# Reading a Nanobody Interface: E3 Ubiquitin Protein Ligase from Hymenolepididae

The target is an E3 ubiquitin protein ligase from Hymenolepididae, possibly one domain of it; the binder is a nanobody.

Target sequence: MKRKYERLRKIEQSHNADEVLLAEIQDYKEQLACPTCKTHKKDAILTKCFHVFCLNCLKTRYETRNRKCPKCNATFGANDYHRIYLT

Starting nanobody: QVQLVETGGGLVQAGGSLRLSCATSGFISVFSLEGWYRQAPGKERELVASINRAGRANYADSVKGRFTISRDNAKNTISLEMNSLKPDDTAVYYCNILDLVPDDMHNWGQGTQVTVSS

The predicted pose of the binder on its target:
Amino acid sequence: MKRKYERLRKIEQSHNADEVLLAEIQDYKEQLACPTCKTHKKDAILTKCFHVFCLNCLKTRYETRNRKCPKCNATFGANDYHRIYLT
Amino acid sequence: QVQLVETGGGLVQAGGSLRLSCATSGFISVFSLEGWYRQAPGKERELVASINRAGRANYADSVKGRFTISRDNAKNTISLEMNSLKPDDTAVYYCNILDLVPDDMHNWGQGTQVTVSS
Repeated sequence: MKRKYERLRKIEQSHNADEVLLAEIQDYKEQLACPTCKTHKKDAILTKCFHVFCLNCLKTRYETRNRKCPKCNATFGANDYHRIYLT
Repeated sequence: QVQLVETGGGLVQAGGSLRLSCATSGFISVFSLEGWYRQAPGKERELVASINRAGRANYADSVKGRFTISRDNAKNTISLEMNSLKPDDTAVYYCNILDLVPDDMHNWGQGTQVTVSS
């Protein structure tokens, strides 16, 4: 059921969307955004706790030795984060 | 409320094939990822394959080329075709839907046992 999301994206790009539709688009963008950086989309999963973030945030935490899930503080290692594609 | 029921597990000899199926019911939002995970005794549950709403699949390195995930939207089923099975594939296999609404909720099936004999 990708059609509804793609329709909303086209309305946003048309610059003719009303305030209600723009608010709905913003809500969807916030649901897709990484909760840590709020800039990149969710595209990685921690397989010990199954919480999702952007891959950049997880790689950075691993490489800077802050190797804990941003949401639940569970420790993760090099083999515990993996790329996923929500969109 | 999403409910998931796995079928298709069993005992098979190495080199054999199995097809797992996951019947889904309930509402599944457009912001979801469907997939198969597995857990062998004494090991952590691992992601095996995932498929998004657009049909893009992703696989663990250990199963690439041997396993295929697919979705039948008309039947509300997610399938995992497993070929060239190895003893290391022995595990309980779980169907999963990650739904971003309301807050990245995972929905798990009860699991189905796959046993690959040498």

All structures and binding effects described here are computed by a prediction model; none has been measured in a laboratory.

## 1. S29H, N58S and M105L

Given S29H in CDR1, N58S in CDR2 and M105L in CDR3, the model would expect binding that is greatly improved over the starting design. All three mutations are carried forward. Numbering is sequential along each chain.

The side chain of N58 hydrogen-bonds to the backbone of the target's R83 and lies against Y85; S58 keeps the bond but gives up Y85. M105 has no steady contact, whereas L105 settles on the target's F50. H29 only grazes M1. The binder also shifts, and its L47 gains I45 and a backbone hydrogen bond with T47. The greasy L105–F50 contact may help, but the three mutations cannot be separated.

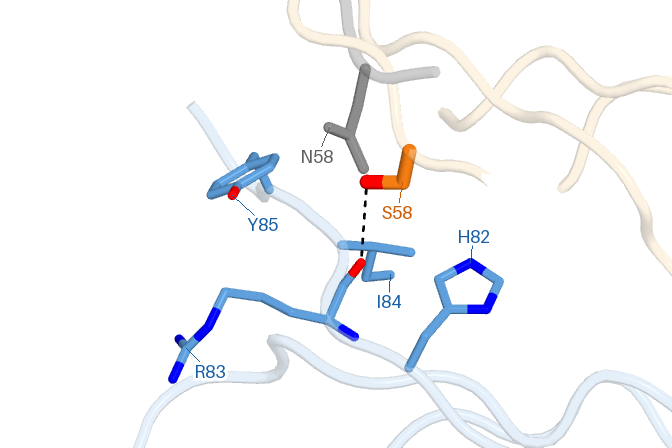
N58S beside the target's H82, R83, I84 and Y85; in this and later close-ups the old side chain is gray, the new one orange and the target blue. Throughout, dashed lines are the polar contacts of just the one model drawn; the discussion ignores those that don't recur across predictions.

## 2. V30Y, L100W and L105I

For this binder, V30Y in CDR1 with L100W and L105I in CDR3 is predicted to hinder binding severely. The current lead stands.

V30 rests on the target's M1 and K2; Y30 touches nothing steadily. L100 lies against V52 and L86 while its backbone hydrogen-bonds to K42. W100 loses all of this and meets only Q31. I105 stays on F50. The pose moves, and the binder's L47 loses I45, F50 and its bond with T47. Tryptophan is probably too bulky for leucine's place, though the other mutations may share the blame.

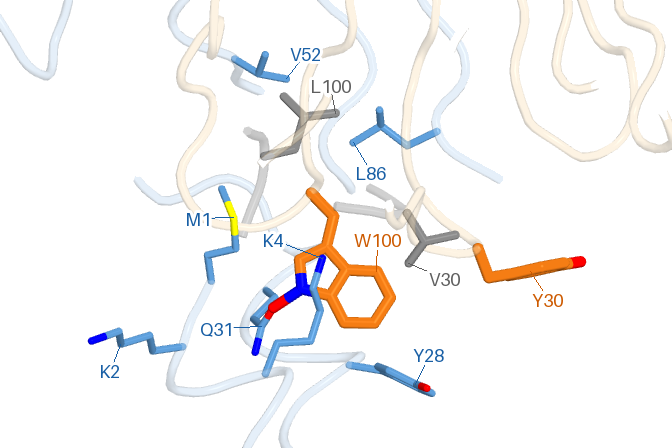
L100W and V30Y, with target residues including M1, K2, Q31, V52 and L86.

## 3. R56K and L100R

R56K in CDR2 with L100R in CDR3 appears, in the prediction, to impair binding to the target by a wide margin. Neither mutation is kept.

K56 still covers the target's Y85, as R56 does. At position 100 the change is greater: L100's contacts with V52 and L86 and its backbone bond to K42 all vanish, leaving R100 to brush Q31. A charged side chain is likely a poor substitute for leucine beside greasy residues. New contacts from the binder's F31 to Y28 and E44 to K48 do not make up for it.

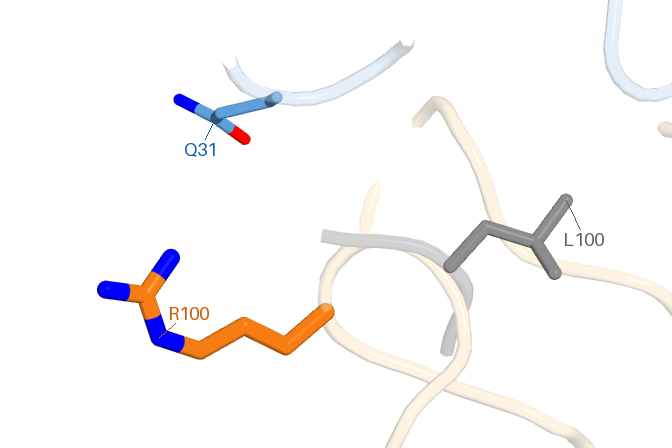
L100R near the target's Q31, with the old binder laid onto the new pose.

## 4. V30R and R53L

Scored together, V30R in CDR1 and R53L in CDR2 return a predicted gain, plain rather than large. Both join the current lead.

V30 gives up M1 and K2 on the target, and R30 finds no steady partner. Position 53 has none before or after. The changes that might favor binding lie elsewhere: the side chain of N52 now hydrogen-bonds to the backbone of T87, and W108 reaches F50, while F31 leaves Y5. The mutated residues' own contacts do not explain the gain.

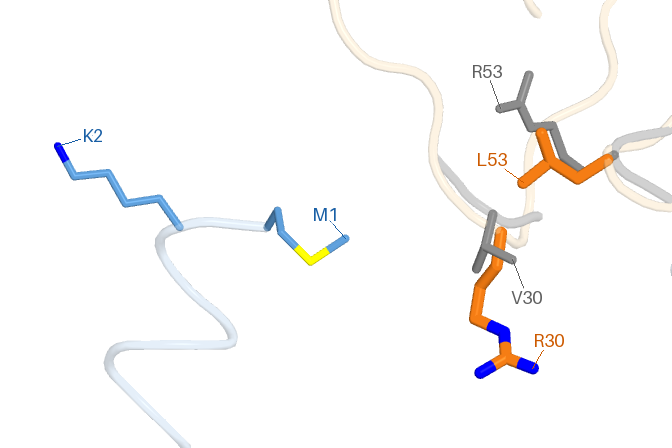
V30R and R53L, with the target's M1 and K2.

## 5. L33F and S58G

For binding to the target, L33F in CDR1 with S58G in CDR2 is predicted to be strongly detrimental. The current lead is unchanged.

L33 rests on the target's I84. F33 spreads over I84, Y85 and L86, so it touches more, not less. G58, having no side chain, cannot make S58's hydrogen bond to the backbone of R83. N52 loses its bond to T87, and L100 leaves L86. The missing bond at 58 is a likely cost, but the larger ring at 33 may be another.

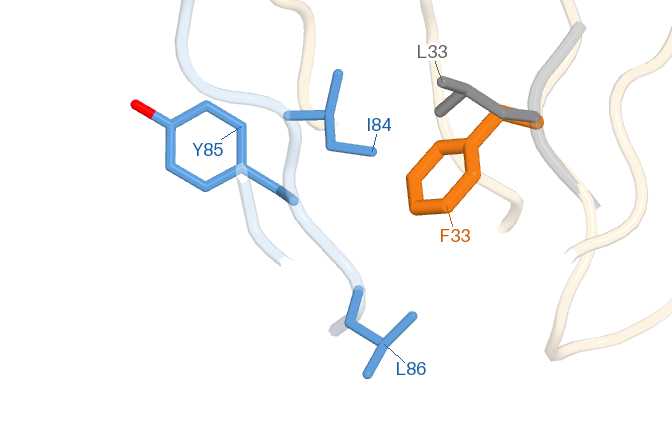
L33F against the target's I84, Y85 and L86.

## 6. F31K, L33E and Y59E

As a result of F31K and L33E in CDR1 and Y59E in CDR2, predicted affinity falls steeply. None of the three is kept.

In the current lead, F31 sits on the target's L32, L33 on I84, and Y59 just reaches H82. The model cannot place the three replacements with confidence, so their contacts cannot be read. Setting charges against greasy L32 and I84 is probably unfavorable, though the blame cannot be divided.

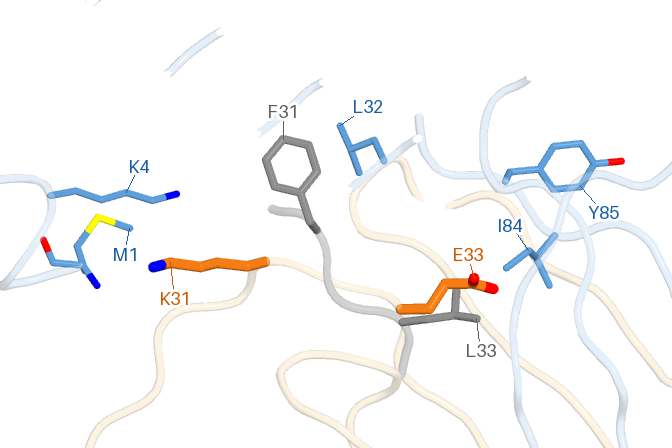
L33E and F31K laid onto the earlier design's pose, near the target's M1, K4, L32, I84 and Y85.

## 7. R56A, S58I and L98K

Given R56A and S58I in CDR2 and L98K in CDR3, the model would expect binding that is much diminished. The current lead stands.

A56 still meets the target's Y85. I58 trades S58's hydrogen bond to the R83 backbone for greasy contact with I84 and Y85. L98 skims I45, F50 and V52; K98 instead hydrogen-bonds to the backbone of F50. Elsewhere, D103 loses its salt bridge with K42, and W108 leaves F50. Isoleucine's side chain cannot hydrogen-bond, which may account for part of the loss.

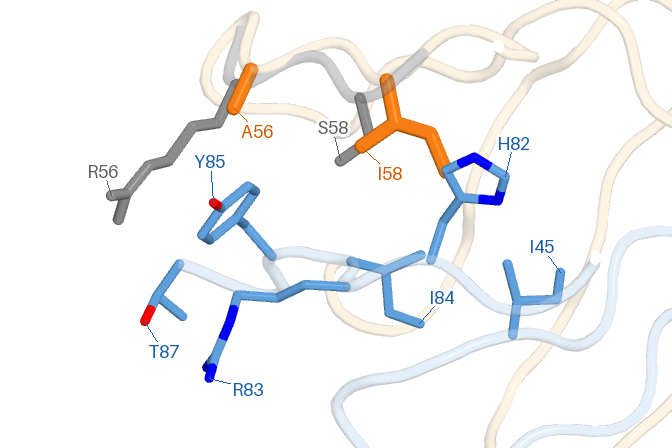
S58I and R56A, with target residues including R83, I84 and Y85.

## 8. S58T and V101I

For this binder, S58T in CDR2 with V101I in CDR3 is predicted to hinder binding badly. Both are dropped.

I101 keeps every contact of V101, with the target's Y28, Q31 and L32. T58 retains a hydroxyl, yet the bond to the R83 backbone disappears and the side chain leans on Y85. Threonine's extra methyl group may disfavor the serine arrangement, but V101I is not cleared by its unchanged contacts.

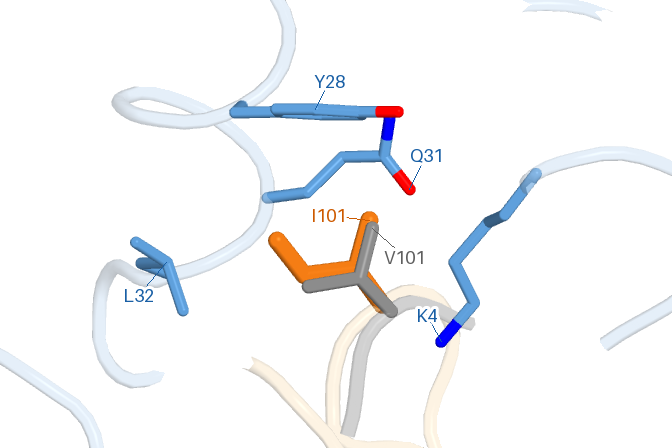
V101I beside the target's K4, Y28, Q31 and L32.

## 9. R56G and D104G

R56G in CDR2 with D104G in CDR3 appears, by prediction, to impair binding to the target strongly. The current lead remains.

R56 covers the target's Y85; G56, with no side chain, leaves it bare. Position 104 has no steady contact either way. N52 gains L86 but loses its bond to T87, and W108 leaves F50. Lost cover over Y85 may matter, yet K56 and A56 kept that contact in variants that also fell, so it cannot be the whole story.

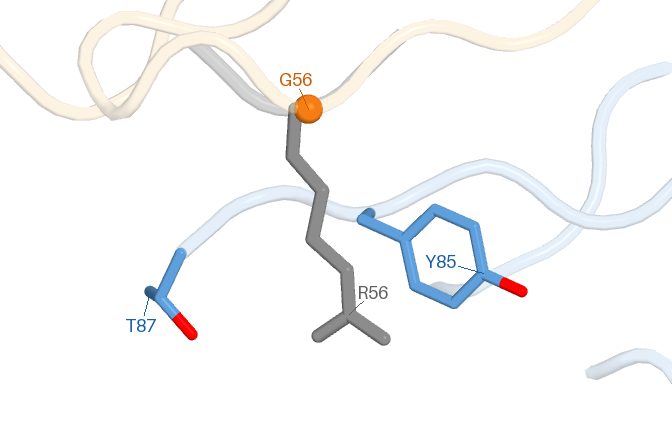
R56G near the target's Y85 and T87.

## 10. R30L, L33Q and S50T

Scored together, R30L and L33Q in CDR1 and S50T in CDR2 return a large predicted loss. None is carried forward.

Position 30 has no steady contact before or after, and position 50 only skims the target's I84 in both. Q33 leaves I84 for L86 as the pose shifts, and F31 gains Y28. A polar glutamine is likely a poorer match than leucine for these greasy residues, though the other two mutations cannot be excluded.

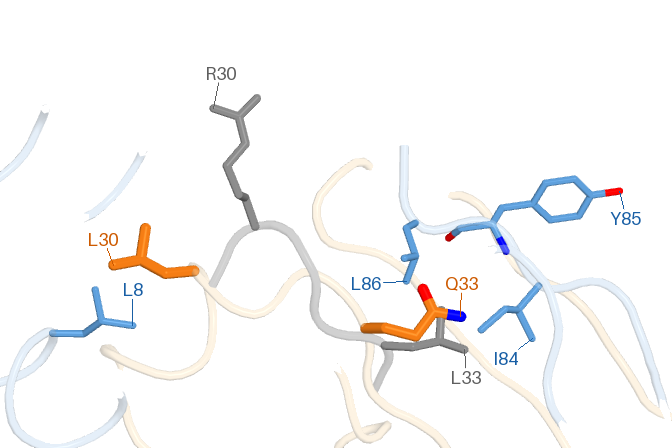
L33Q and R30L near the target's L8, I84, Y85 and L86, with the old binder laid onto the new pose.

## 11. P102R

For binding to the target, P102R in CDR3 is predicted to be beneficial, a plain gain. R102 joins the current lead.

This mutation comes alone, so the effect is its own. P102 just reaches the target's Q31; R102 has no steady contact at all. Nearby, F31 gains Y28, while N52 loses its bond to T87. These contacts do not clearly explain the gain.

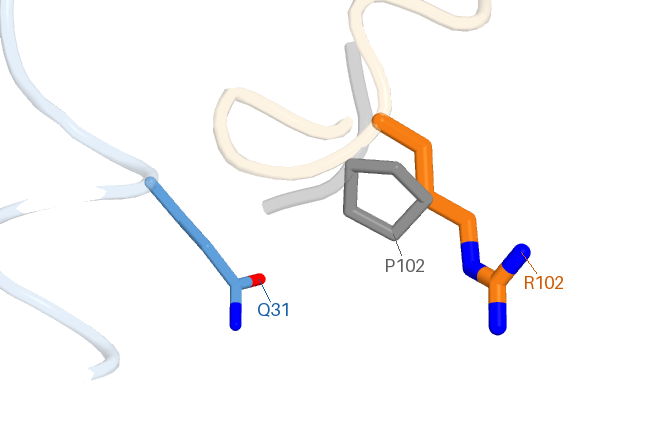
P102R near the target's Q31.

## 12. S50T and L100S

As a result of S50T in CDR2 and L100S in CDR3, predicted affinity decreases, plainly but not drastically. The current lead stands.

T50 skims the target's I84 just as S50 does. S100 keeps the backbone bond to K42 and adds a side-chain hydrogen bond to Q31, but loses V52 and L86. R30 and F31 pick up contacts, while L47 loses T47 and V101 loses L32. Small, polar serine probably cannot replace leucine's greasy contacts.

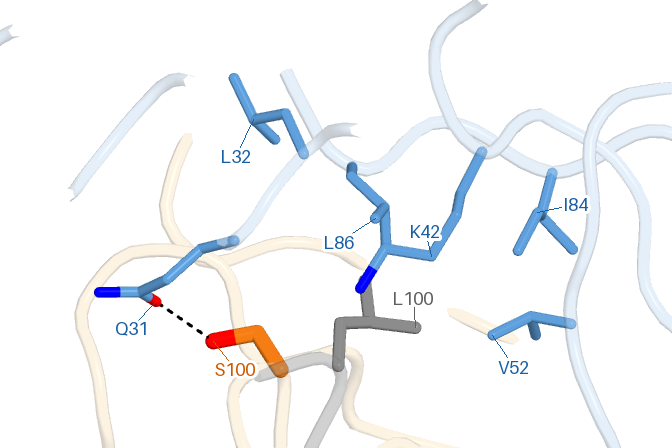
L100S, with target residues including Q31, K42, V52 and L86.

## 13. F31L, L33P and L100F

Given F31L and L33P in CDR1 and L100F in CDR3, the model would expect binding that is greatly diminished. All three are dropped.

In the current lead, F31 touches the target's Y28, L32 and L86, L33 touches I84, and L100 holds K42, V52 and L86. None of the replacements is placed confidently, so no new contacts can be described. Proline's rigid backbone may disturb CDR1, but nothing here isolates it.

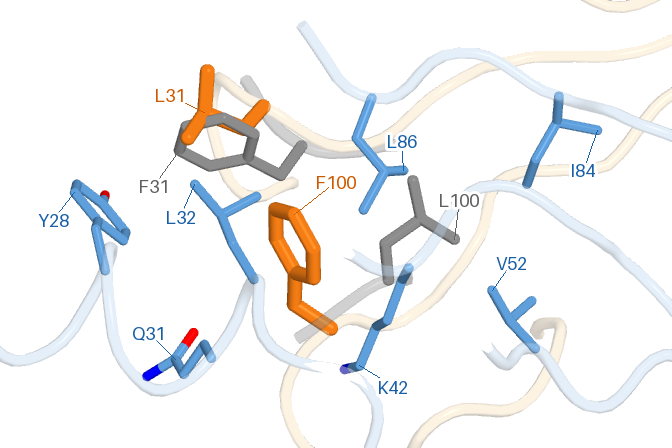
L100F and F31L, with target residues including Y28, L32, K42, V52 and L86.

## 14. Y59W and D103S

For this binder, Y59W in CDR2 with D103S in CDR3 is predicted to hinder binding, to a plain degree. The current lead is unchanged.

W59 meets the target's H82 as lightly as Y59 does. D103 forms a salt bridge with K42; S103 only skims K42 and K71. Uncharged serine cannot form that bridge, a likely source of the loss.

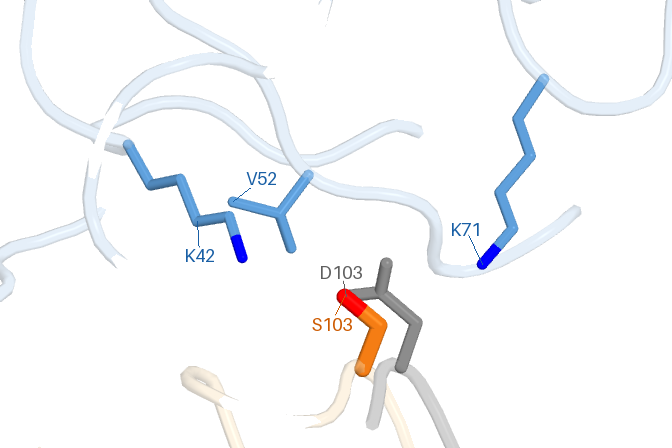
D103S beside the target's K42, V52 and K71.

## 15. L33I, A57I and L100P

L33I in CDR1, A57I in CDR2 and L100P in CDR3 together appear, in the prediction, to impair binding to the target severely. None is kept.

I33 moves from the target's I84 to L86. Position 57 skims Y85 either way. P100 keeps L86 and the backbone bond to K42 but loses V52. The binder's R45 leaves F50, and L47 loses I45 and its bond with T47. Even a change of shape between greasy side chains may be costly here, though which one matters most is unresolved.

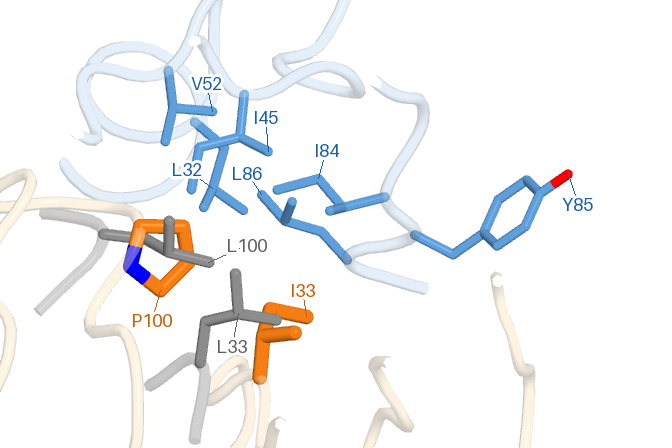
L100P and L33I, with target residues including V52, I84, Y85 and L86.

## 16. S58A, Y59M and D103N

Scored together, S58A and Y59M in CDR2 and D103N in CDR3 return a large predicted loss. The current lead stands.

A58 loses the bond to the R83 backbone and leans on Y85; M59 loses its light touch on H82. N103 gains much: contacts with the target's H51, V52 and K71, a side-chain bond to the V52 backbone and a backbone bond to K71. It lacks the charge for D103's salt bridge with K42, however, which may outweigh those gains.

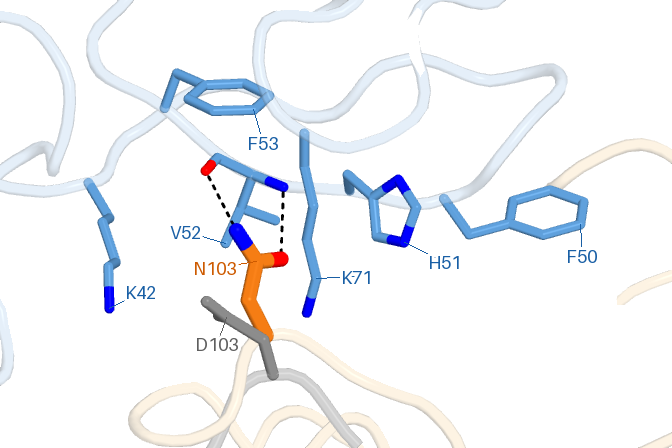
D103N, with target residues including K42, H51, V52 and K71.

## The final design

The best design is the P102R variant, carrying S29H, V30R, R53L, N58S, P102R and M105L. It is predicted to bind far better than the start.

Final nanobody: QVQLVETGGGLVQAGGSLRLSCATSGFIHRFSLEGWYRQAPGKERELVASINLAGRASYADSVKGRFTISRDNAKNTISLEMNSLKPDDTAVYYCNILDLVRDDLHNWGQGTQVTVSS

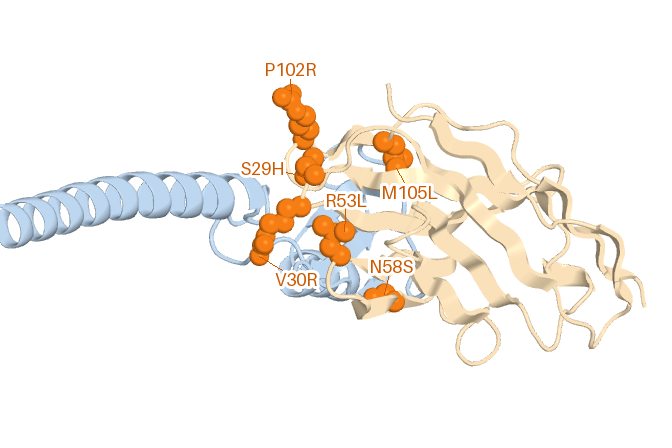
The whole final complex, target pale blue and binder pale orange, with changed side chains as orange spheres.

## What this target wants from a binder

The predictions favor greasy side chains over the target's greasy surface: leucine at 33 for I84, at 100 for V52 and L86, and at 105 for F50. Every replacement tried at 33 and 100 fell, whether bulky, polar, charged or proline, though always alongside other mutations. Phenylalanine at 31 suits Y28, L32 and L86; lysine and leucine there came in losing combinations.

Polar needs are specific. Serine at 58 bonds to the R83 backbone, and the glycine, isoleucine, threonine and alanine variants all lost that bond and fell. Aspartate at 103 pairs with K42; serine and asparagine cannot. Arginine at 56 is best kept, although its contact with Y85 does not fully explain why.

Arginine at 102 is the one gain shown by itself, and arginine at 30 came with another; neither makes steady contact. The predictions therefore favor keeping these features and avoiding charge or polarity at 33 and 100, loss of the acid at 103, and any swap at 58 that gives up the bond to R83. Whether the design binds in reality remains unknown.